# Shaping a helical minibinder against O13629

The target is the protein with UniProt accession O13629. Its site combines helices and loops near the C-terminus with a charged helix from much earlier in the chain.

Target sequence: MLEAVTNPKSSLATFSKQLNGLLQAKVVVCKSVNPYFNLALENYLYENSTAKHCLLLYTNSPSVIIGRNQNPWVEANVKLCRDNFVNIIRRKSGGGTVFHDFGNLNYSVLMNREEFSHTENASIMIQALRNLGVHARLNQRHDIVLAQSQRKISGSAYKISRNRCYHHGTMLLNSDLEGVREYLRSPSTGILSKGVSSTRSPVSNTKLLKAEFIKQVISCFLLHKSHSTTTKPLSKPRASSKRLYDIEPKSVITLEQNDLLGVPSILKAVNELQSWEWTFGQTPSFKQHLESTELSVSMDISVVHGRLEKVIFSTPNATLEHELSSIPWTGLCYESGFANTFLISGIHSKEAISILKWISDSI

Starting minibinder, 99 residues: DPEEKAWELAEKAFELWRKGDFDEAVRMLQDAIQTARDIGDKEMQAVALSALGLAYERLGDLQRAMDYLEQAIRVAEQTNDERLIELIKYALEWVKKEQ

In silico complex, binder last:
């Protein structure tokens, strides 16, 4: 924690005032591209905002975002992401895996549970798109698609609890849709997973300027939520509609990560989201079956909380089978190269060494 | 017994590595390497160096991973343990393959 404050009481009072303004804001535009901070901020606003509805807008640096109950080794090339500084993050909401980069805008509407609607926030996004000349509609899966091509430009997910919920999604503006495909192509074979699988749809970019889309989203959001307090639905959009800032200028906050360095609960959430135990350890239990005809061996792996629970070898050579089974597999992190430590640190038969190399090449 | 202490440090470091405690494993491997140098045990030195390289690979520092594995090969070549030399060369190529 940065403690460069020379007058703690004065700095604390200023910080408390800024934080109260944030928690009352109807719109927060976050300039950070740090996905761990942005998701932590979303959860912080979800838990603490006092606004009836709060819209959070942000962009992430290149990241693979997996759903709460997904298997990252099925949905992504985990080692390739790590080696290329592409973040892998498990979000708190359900649904499938998405890739974020600088060319998309993320939106999140935080609200009380009784305000939840599958379609209301999508309608706001569709109106903002229409105002910019992009004709889109909501399909049966609650994705926003281009009216003409039917290609997906926005997907969304929800988190719902007893008191609060959020509806968040991505809007494809100018994302690199082809160049990042390899991060989402898992090299793994033989995994039997009960986790949620991604359903991939053809996607397109809107090619809108991010700044212009942000202005329209904020304007449409504030007008729509303003009218909802009178229980009357929004009428047709008006060409003369006032800009967002003309109506409610103080209810929109632009935020940078440094503004919140002193919030312990955000720092704790960032640490959790970055942790192996959250991203990988929360994976639903799964099994993997691997075979080598050349080596006349098969391997069955059970994985619980991202760690090896049970490893069973099958081979005609009973001595070799016993040797491999004597290795202490249980408790190891499931990840590329976990067998390498046994190669270096143990005394093994030539046949066992060949199988350990095969495992290192296969996982 | 200094030789026994060196192997105990290495075994504790391998356990930490297997559990995912790579930062602490790195620190213990550095101690094991120094102990192996002090007693002249080149096989232990090469094993600990190779484990350190693999720990840095798990930490995402591929530059250090390759550097330590290359050091491990050079030390292992001062032994007559052809199996150890082959295994460390395999580990180096495995790390390079992901480049």
């Amino acid at each position: 924690m940065l403690e460069a404050v020379t007058n703690p009481k004065s700095s604390l009072a200023t910080f408390s005032k800024q934080l109260n303004g944030l928690l009352q804001a109807k719109v927060v535009v976050c300039k950070s591209v740090n996905p761990y901070f942005n998701l932590a901020l979303e959860n912080y606003l979800y838990e603490n905002s006092t606004a009836k509805h709060c819209l959070l807008l942000y962009t992430n640096s290149p990241s693979v975002i997996i759903g709460r109950n997904q298997n990252p080794w099925v949905e992504a090339n985990v080692k390739l992401c790590r080696d290329n500084f592409v973040n892998i993050i498990r979000r708190k909401s359900g649904g499938g895996t998405v890739f974020h980069d600088f060319g998309n805008l993320n939106y999140s509407v935080l609200m009380n549970r009784e305000e939840f609607s599958h379609t209301e926030n999508a309608s706001i996004m569709i109106q903002a798109l229409r105002n910019l000349g992009v004709h889109a509609r909501l399909n049966q899966r609650h994705d926003i698609v281009l009216a003409q091509s039917q290609r997906k430009i926005s997907g969304s997910a929800y988190k719902i609890s007893r008191n609060r919920c959020y509806h968040h999604g991505t809007m494809l503006l100018n994302s690199d849709l082809e160049g990042v495909r390899e991060y989402l192509r898992s090299p793994s074979t033989g995994i039997l997973s009960k986790g949620v699988s991604s359903t991939r749809s053809p996607v397109s970019n809107t090619k809108l300027l991010k700044a212009e889309f942000i202005k329209q989203v904020i304007s449409c959001f504030l007008l729509h939520k303003s009218h909802s307090t009178t229980t009357k639905p929004l009428s047709k959009p008006r060409a003369s509609s006032k800009r967002l800032y003309d109506i409610e200028p103080k209810s929109v906050i632009t935020l940078e990560q440094n503004d919140l360095l002193g919030v312990p609960s955000i720092l704790k959430a960032v640490n959790e989201l970055q942790s192996w135990e959250w991203t990988f350890g929360q994976t639903p239990s799964f099994k993997q079956h691997l075979e080598s005809t050349e080596l006349s061996v098969s391997m069955d792996i059970s994985v619980v909380h991202g760690r090896l629970e049970k490893v069973i070898f099958s081979t005609p050579n009973a001595t070799l089978e016993h040797e491999l089974s004597s290795i202490p597999w249980t408790g190891l992190c499931y990840e590329s190269g976990f067998a390498n430590t046994f190669l270096i640190s143990g005394i093994h038969s030539k046949e066992a060494i060949s199988i350990l190399k095969w495992i290192s090449d296969s996982i | 017994d200094p030789e026994e202490k060196a192997w105990e440090l290495a075994e504790k470091a391998f356990e930490l590595w297997r559990k995912g405690d790579f930062d602490e494993a790195v620190r213990m491997l550095q101690d094991a390497i120094q102990t192996a140098r002090d007693i002249g045990d080149k096989e232990m030195q090469a094993v600990a160096l190779s484990a350190l390289g693999l720990a840095y690979e798990r930490l995402g520092d591929l530059q250090r991973a390759m550097d330590y594995l290359e050091q491990a090969i050079r030390v292992a070549e001062q032994t007559n343990d052809e199996r150890l030399i082959e295994l460390i060369k395999y580990a180096l190529e495995w790390v390079k393959k992901e480049q």

All structures and binding outcomes here are computed, and none has been measured.

At the start, binder helix 1 lays F14, W17 and R18 against a target surface that includes L332, T341 and S345. On helix 3, E57 forms salt bridges with target K79 and R82, and R58 with target E335. Helix 5 sets L87, Y90 and W94 along target G337, L343, K357 and S360. Each trial mutates the parent, meaning the best design so far.

## The charged edge and helix 1

Trial 1 combines E57V, R58N and L87Q, and predicted binding is about unchanged. The salt bridges disappear, as does the packing of L87 on target L343. The binder adopts another pose, with N58 hydrogen bonding to target S32 and Q87 to target Y183. The tie therefore says little about whether the original site can spare those contacts, and the parent stays.

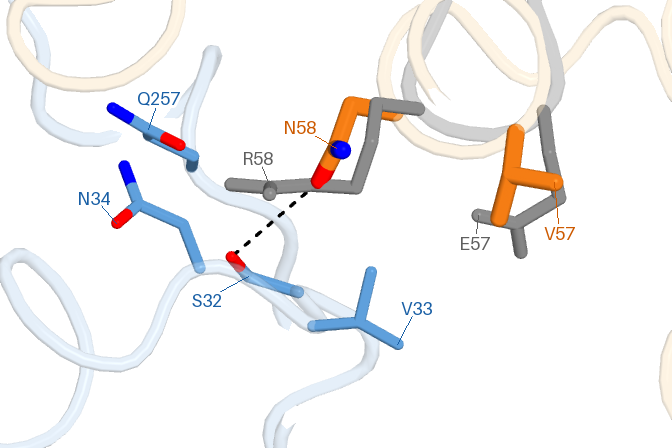
R58N and E57V near target S32, V33, N34 and Q257, with the old binder overlaid on the new pose, old side chains gray, new ones orange and target residues blue. Only one of the repeated predictions is pictured each time, with dashes for its possible hydrogen bonds; some don't hold up in repeat predictions, and the text doesn't count them.

Trial 2, A10L, scores level with the parent and is set aside. Neither side chain holds a contact with the target. Nearby F14 picks up target T341 and I344, without evident benefit.

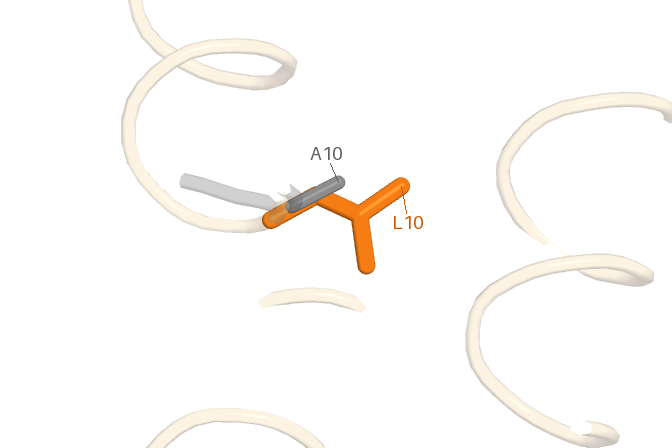
A10L, with no target residue near enough to draw.

Trial 3 pairs W17L with R58W, and the model finds it far less likely to bind. The mutations remove the ring that lay on target T341 and the charge that paired with target E335. Either loss could matter, but the binder cannot be placed reliably, so there are no new contacts to interpret. Both are discarded.

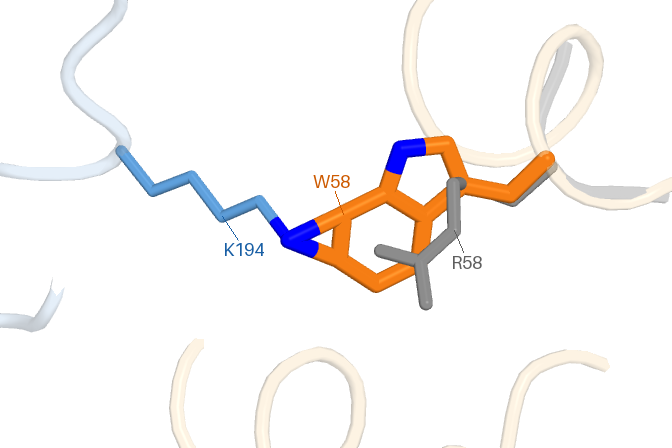
R58W beside target K194, with the old binder overlaid on the new pose.

## The target helix around T341 and I344

With K19Q and A91L in trial 4, predicted affinity increases greatly. Binder position 19 keeps its backbone hydrogen bond to target R307, which needs no particular side chain. A91 had no lasting contact, whereas leucine reaches target N340 and I344. F14 also settles against target T341 and I344, and L87 against target I353. Better hydrophobic packing is the likely explanation, though neither mutation is tested alone. This becomes the parent.

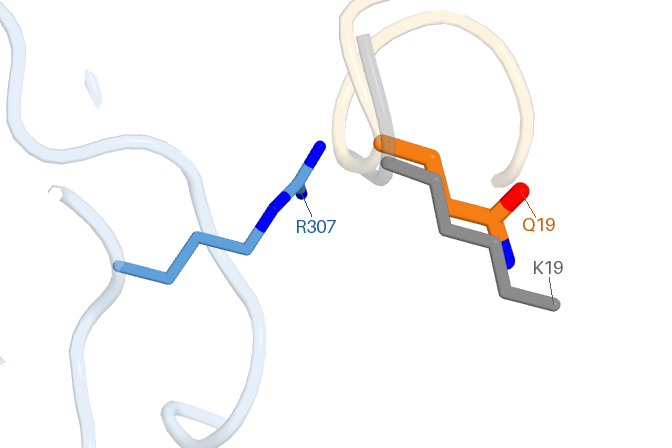
K19Q beside target R307.

Trial 5 introduces W17Y, E57D, L62N and R83S, and computed binding hardly moves. Tyrosine still covers target T341, and the shorter D57 keeps the salt bridge to target K79 while losing the one to R82. N62 lets go of target D83, and S83 of target H348 and I353. These contacts seem dispensable, although new ones, such as R58 with target G337, may compensate. The parent is retained.

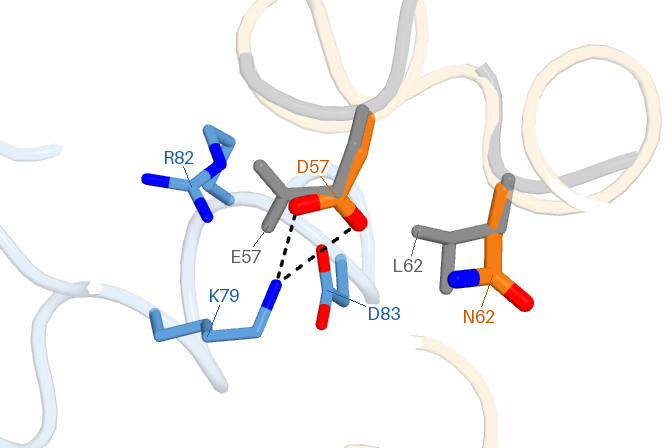
E57D and L62N with target K79, R82 and D83.

Trial 6 makes W17F, Q19K and L91A, and it scores far below the parent. F17 still rests on target T341, and the backbone bond to target R307 survives. A91, however, only grazes target I344 and no longer reaches N340, while F14 and L87 lose some packing. That points again to position 91, without clearing the other mutations. None is kept.

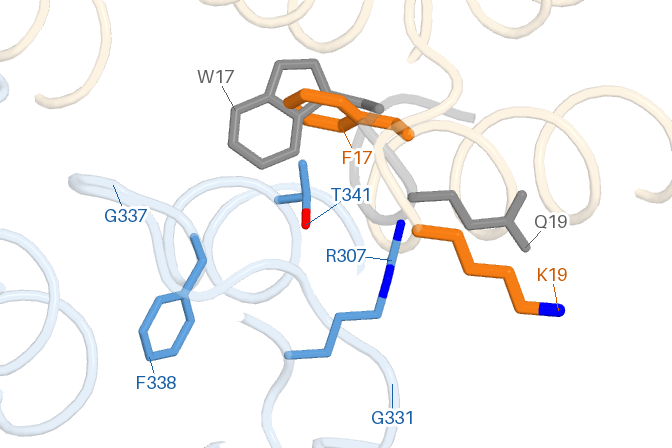
Q19K and W17F with target R307, G331, G337, F338 and T341.

Trial 7 brings W7R, A10L, W17M, Q19K and L91V, and predicted binding is stronger. Binder positions 7 and 10 stay out of contact, and K19 holds the backbone bond. M17 only brushes target T341, and V91 sits lightly against target N340, L343 and I344. Meanwhile binder S50 and L54 close onto I344, so helix 3 may be making up for the smaller side chains. No single mutation can take the credit, and all five pass into the new parent.

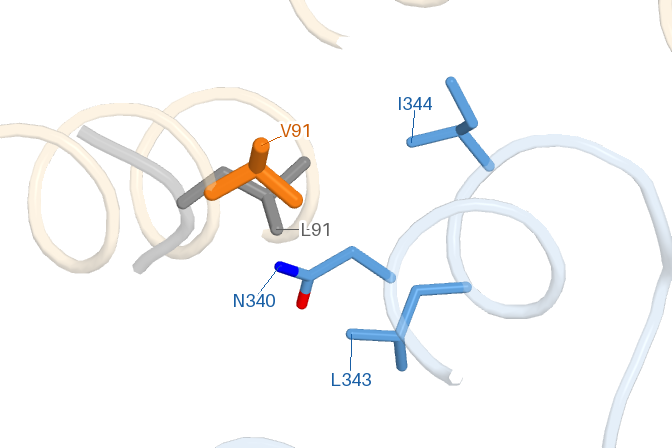
L91V facing target N340, L343 and I344.

In trial 8, E11Y, S50A and V91L leave predicted affinity about where it was. Y11, like the glutamate, makes no stable contact. Leucine restores firmer packing on target N340 and I344, but A50 now only skims I344 and L54 leaves it. This looks like an even trade between binder helices, and the parent stands.

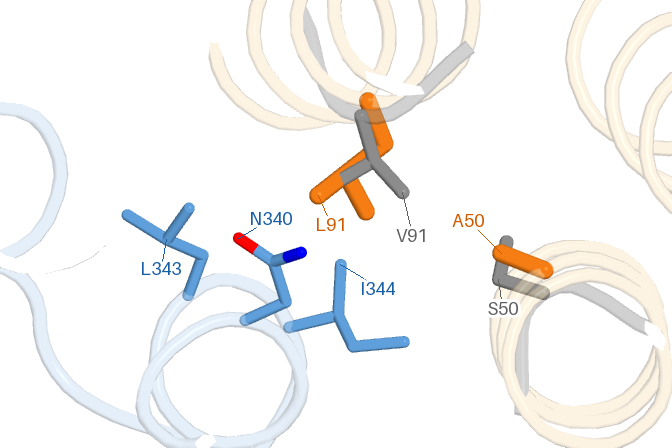
V91L and S50A with target N340, L343 and I344.

Trial 9 combines E11R, E43K, S50A and V91L, and it scores slightly above the parent. L91 again packs against target N340 and I344 as position 50 loosens. M17 settles on target T341, and R18 exchanges target F342 for a hydrogen bond to the backbone of target T330. Much of this also happens in trial 8, and neither R11 nor K43 engages the target, so the contacts do not explain the small gain. All four mutations carry forward.

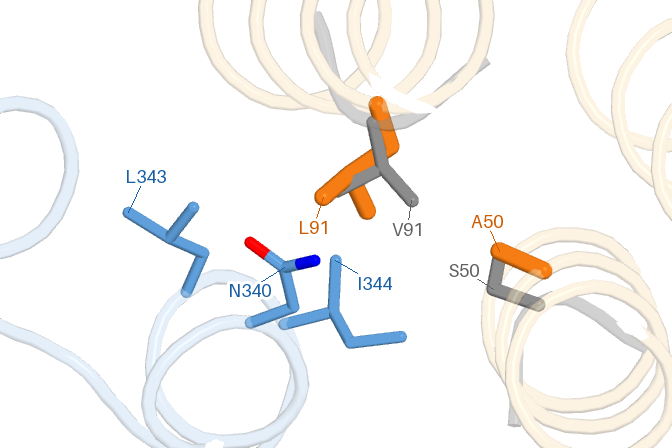
V91L and S50A beside target N340, L343 and I344.

Trial 10 applies R11E, K43E and L54F, and computed binding goes down. Positions 11 and 43 remain off the interface, and F54 meets target N340 and T341 just as leucine did. However, M17 loses target T341, and E57 its salt bridge to target K79. The rigid ring may be displacing neighbours in a space that leucine already fills. The parent is unchanged.

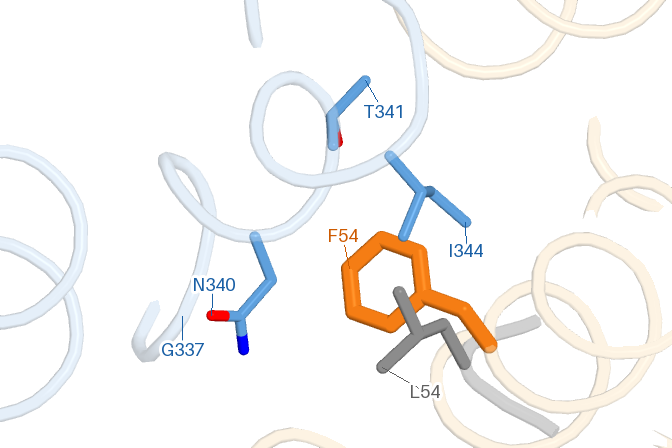
L54F among target G337, N340, T341 and I344.

## The loop around target L332 and the binder's outer surface

Trial 11, with R11E, R18M and K43E, is about as likely to bind as the parent, by the model, and is not adopted. R18 lay on target P328 and L332 and hydrogen bonded to the T330 backbone. Methionine cannot donate that bond, but packs against target L332 and F342. The nonpolar stem of arginine may be what counts here.

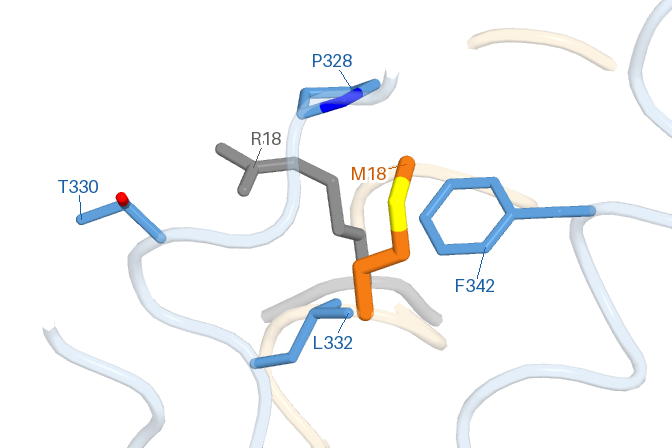
R18M with target P328, T330, L332 and F342.

Trial 12 makes only R11E and K43E, and predicted binding is essentially the same, so the parent remains. Neither position contacts the target, though R18 trades target T330 for F342. These charge reversals evidently matter little. Since trial 10 differs only by L54F, the phenylalanine is the probable cause of that decline.

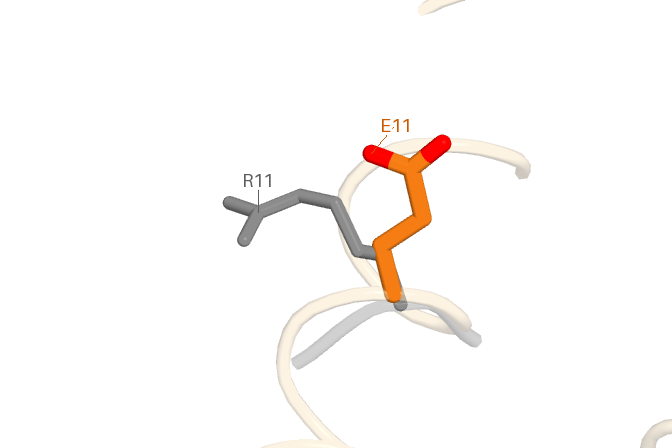
R11E, with no target residue within drawing distance.

## Helices 3 and 5 along the site

Trial 13 joins L84F to R11E and K43E, and predicted affinity holds steady. The ring reaches target I344, where leucine had no persistent contact, and A50 packs there too. Binder R83, however, shifts from target I353 to K350, and L62 leaves target D83. Further covering of I344 brings no net benefit, and the mutations are dropped.

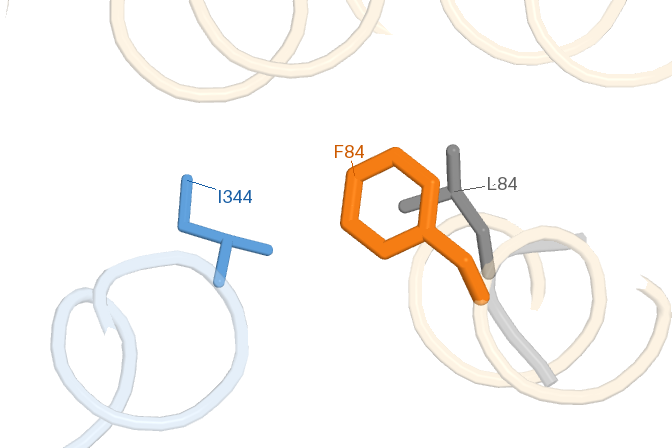
L84F beside target I344.

Trial 14 makes A51I, R58L and Y90N, and predicted binding is far weaker. No dependable pose emerges, so only the parent's contacts can guide us. Leucine cannot form the salt bridge to target E335. Asparagine is unlikely to replace Y90, which spans target L343 and K357 and hydrogen bonds to D361 and the K357 backbone. Isoleucine adds bulk where A51 already grazes target I344. Any of these could be responsible, and none is kept.

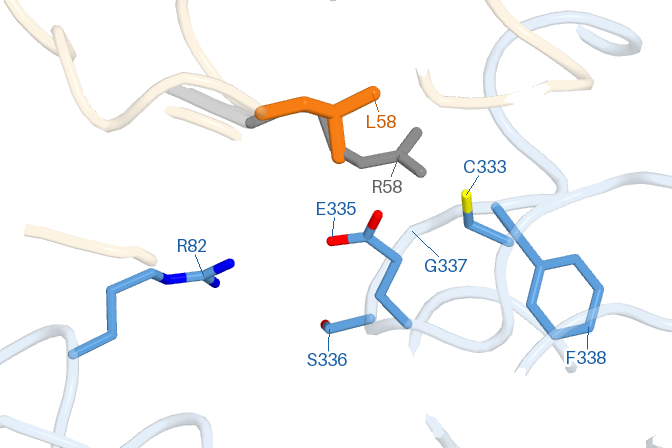
R58L with target R82, C333, E335, S336, G337 and F338.

## The whole interface

The best design is that of trial 9, which scores far above the start and has a confidently predicted interface. It carries W7R, A10L, E11R, W17M, E43K, S50A and A91L.

Final sequence: DPEEKARELLRKAFELMRKGDFDEAVRMLQDAIQTARDIGDKKMQAVALAALGLAYERLGDLQRAMDYLEQAIRVAEQTNDERLIELIKYLLEWVKKEQ

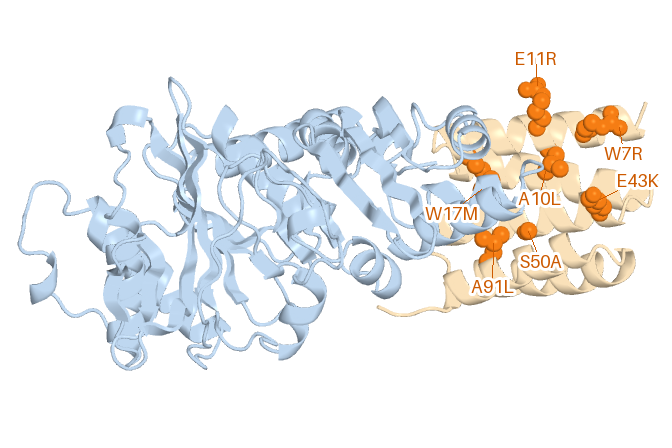
The final complex, with the target pale blue, the binder pale orange and side chains that differ from the start as orange spheres.

The predictions favor hydrophobic cover over the target helix from N340 to I344. On the binder, that means leucine or valine rather than alanine at 91, and leucine rather than phenylalanine at 54, supported by F14 and L87. Position 17 accepts tryptophan, tyrosine or methionine beside target T341. Position 18 accepts a long arginine or methionine, and 19 holds target R307 through a backbone bond as either lysine or glutamine.

Around that centre, the favored designs keep an acid at 57 facing target K79, R58 facing target E335, and Y90 and W94 along target K357 to D361, although W94 is never varied. Charges at binder positions 11 and 43 make little difference. Replacing R58 is the main thing to avoid: it is only mutated alongside other residues, but each time the predicted pose moves or is lost.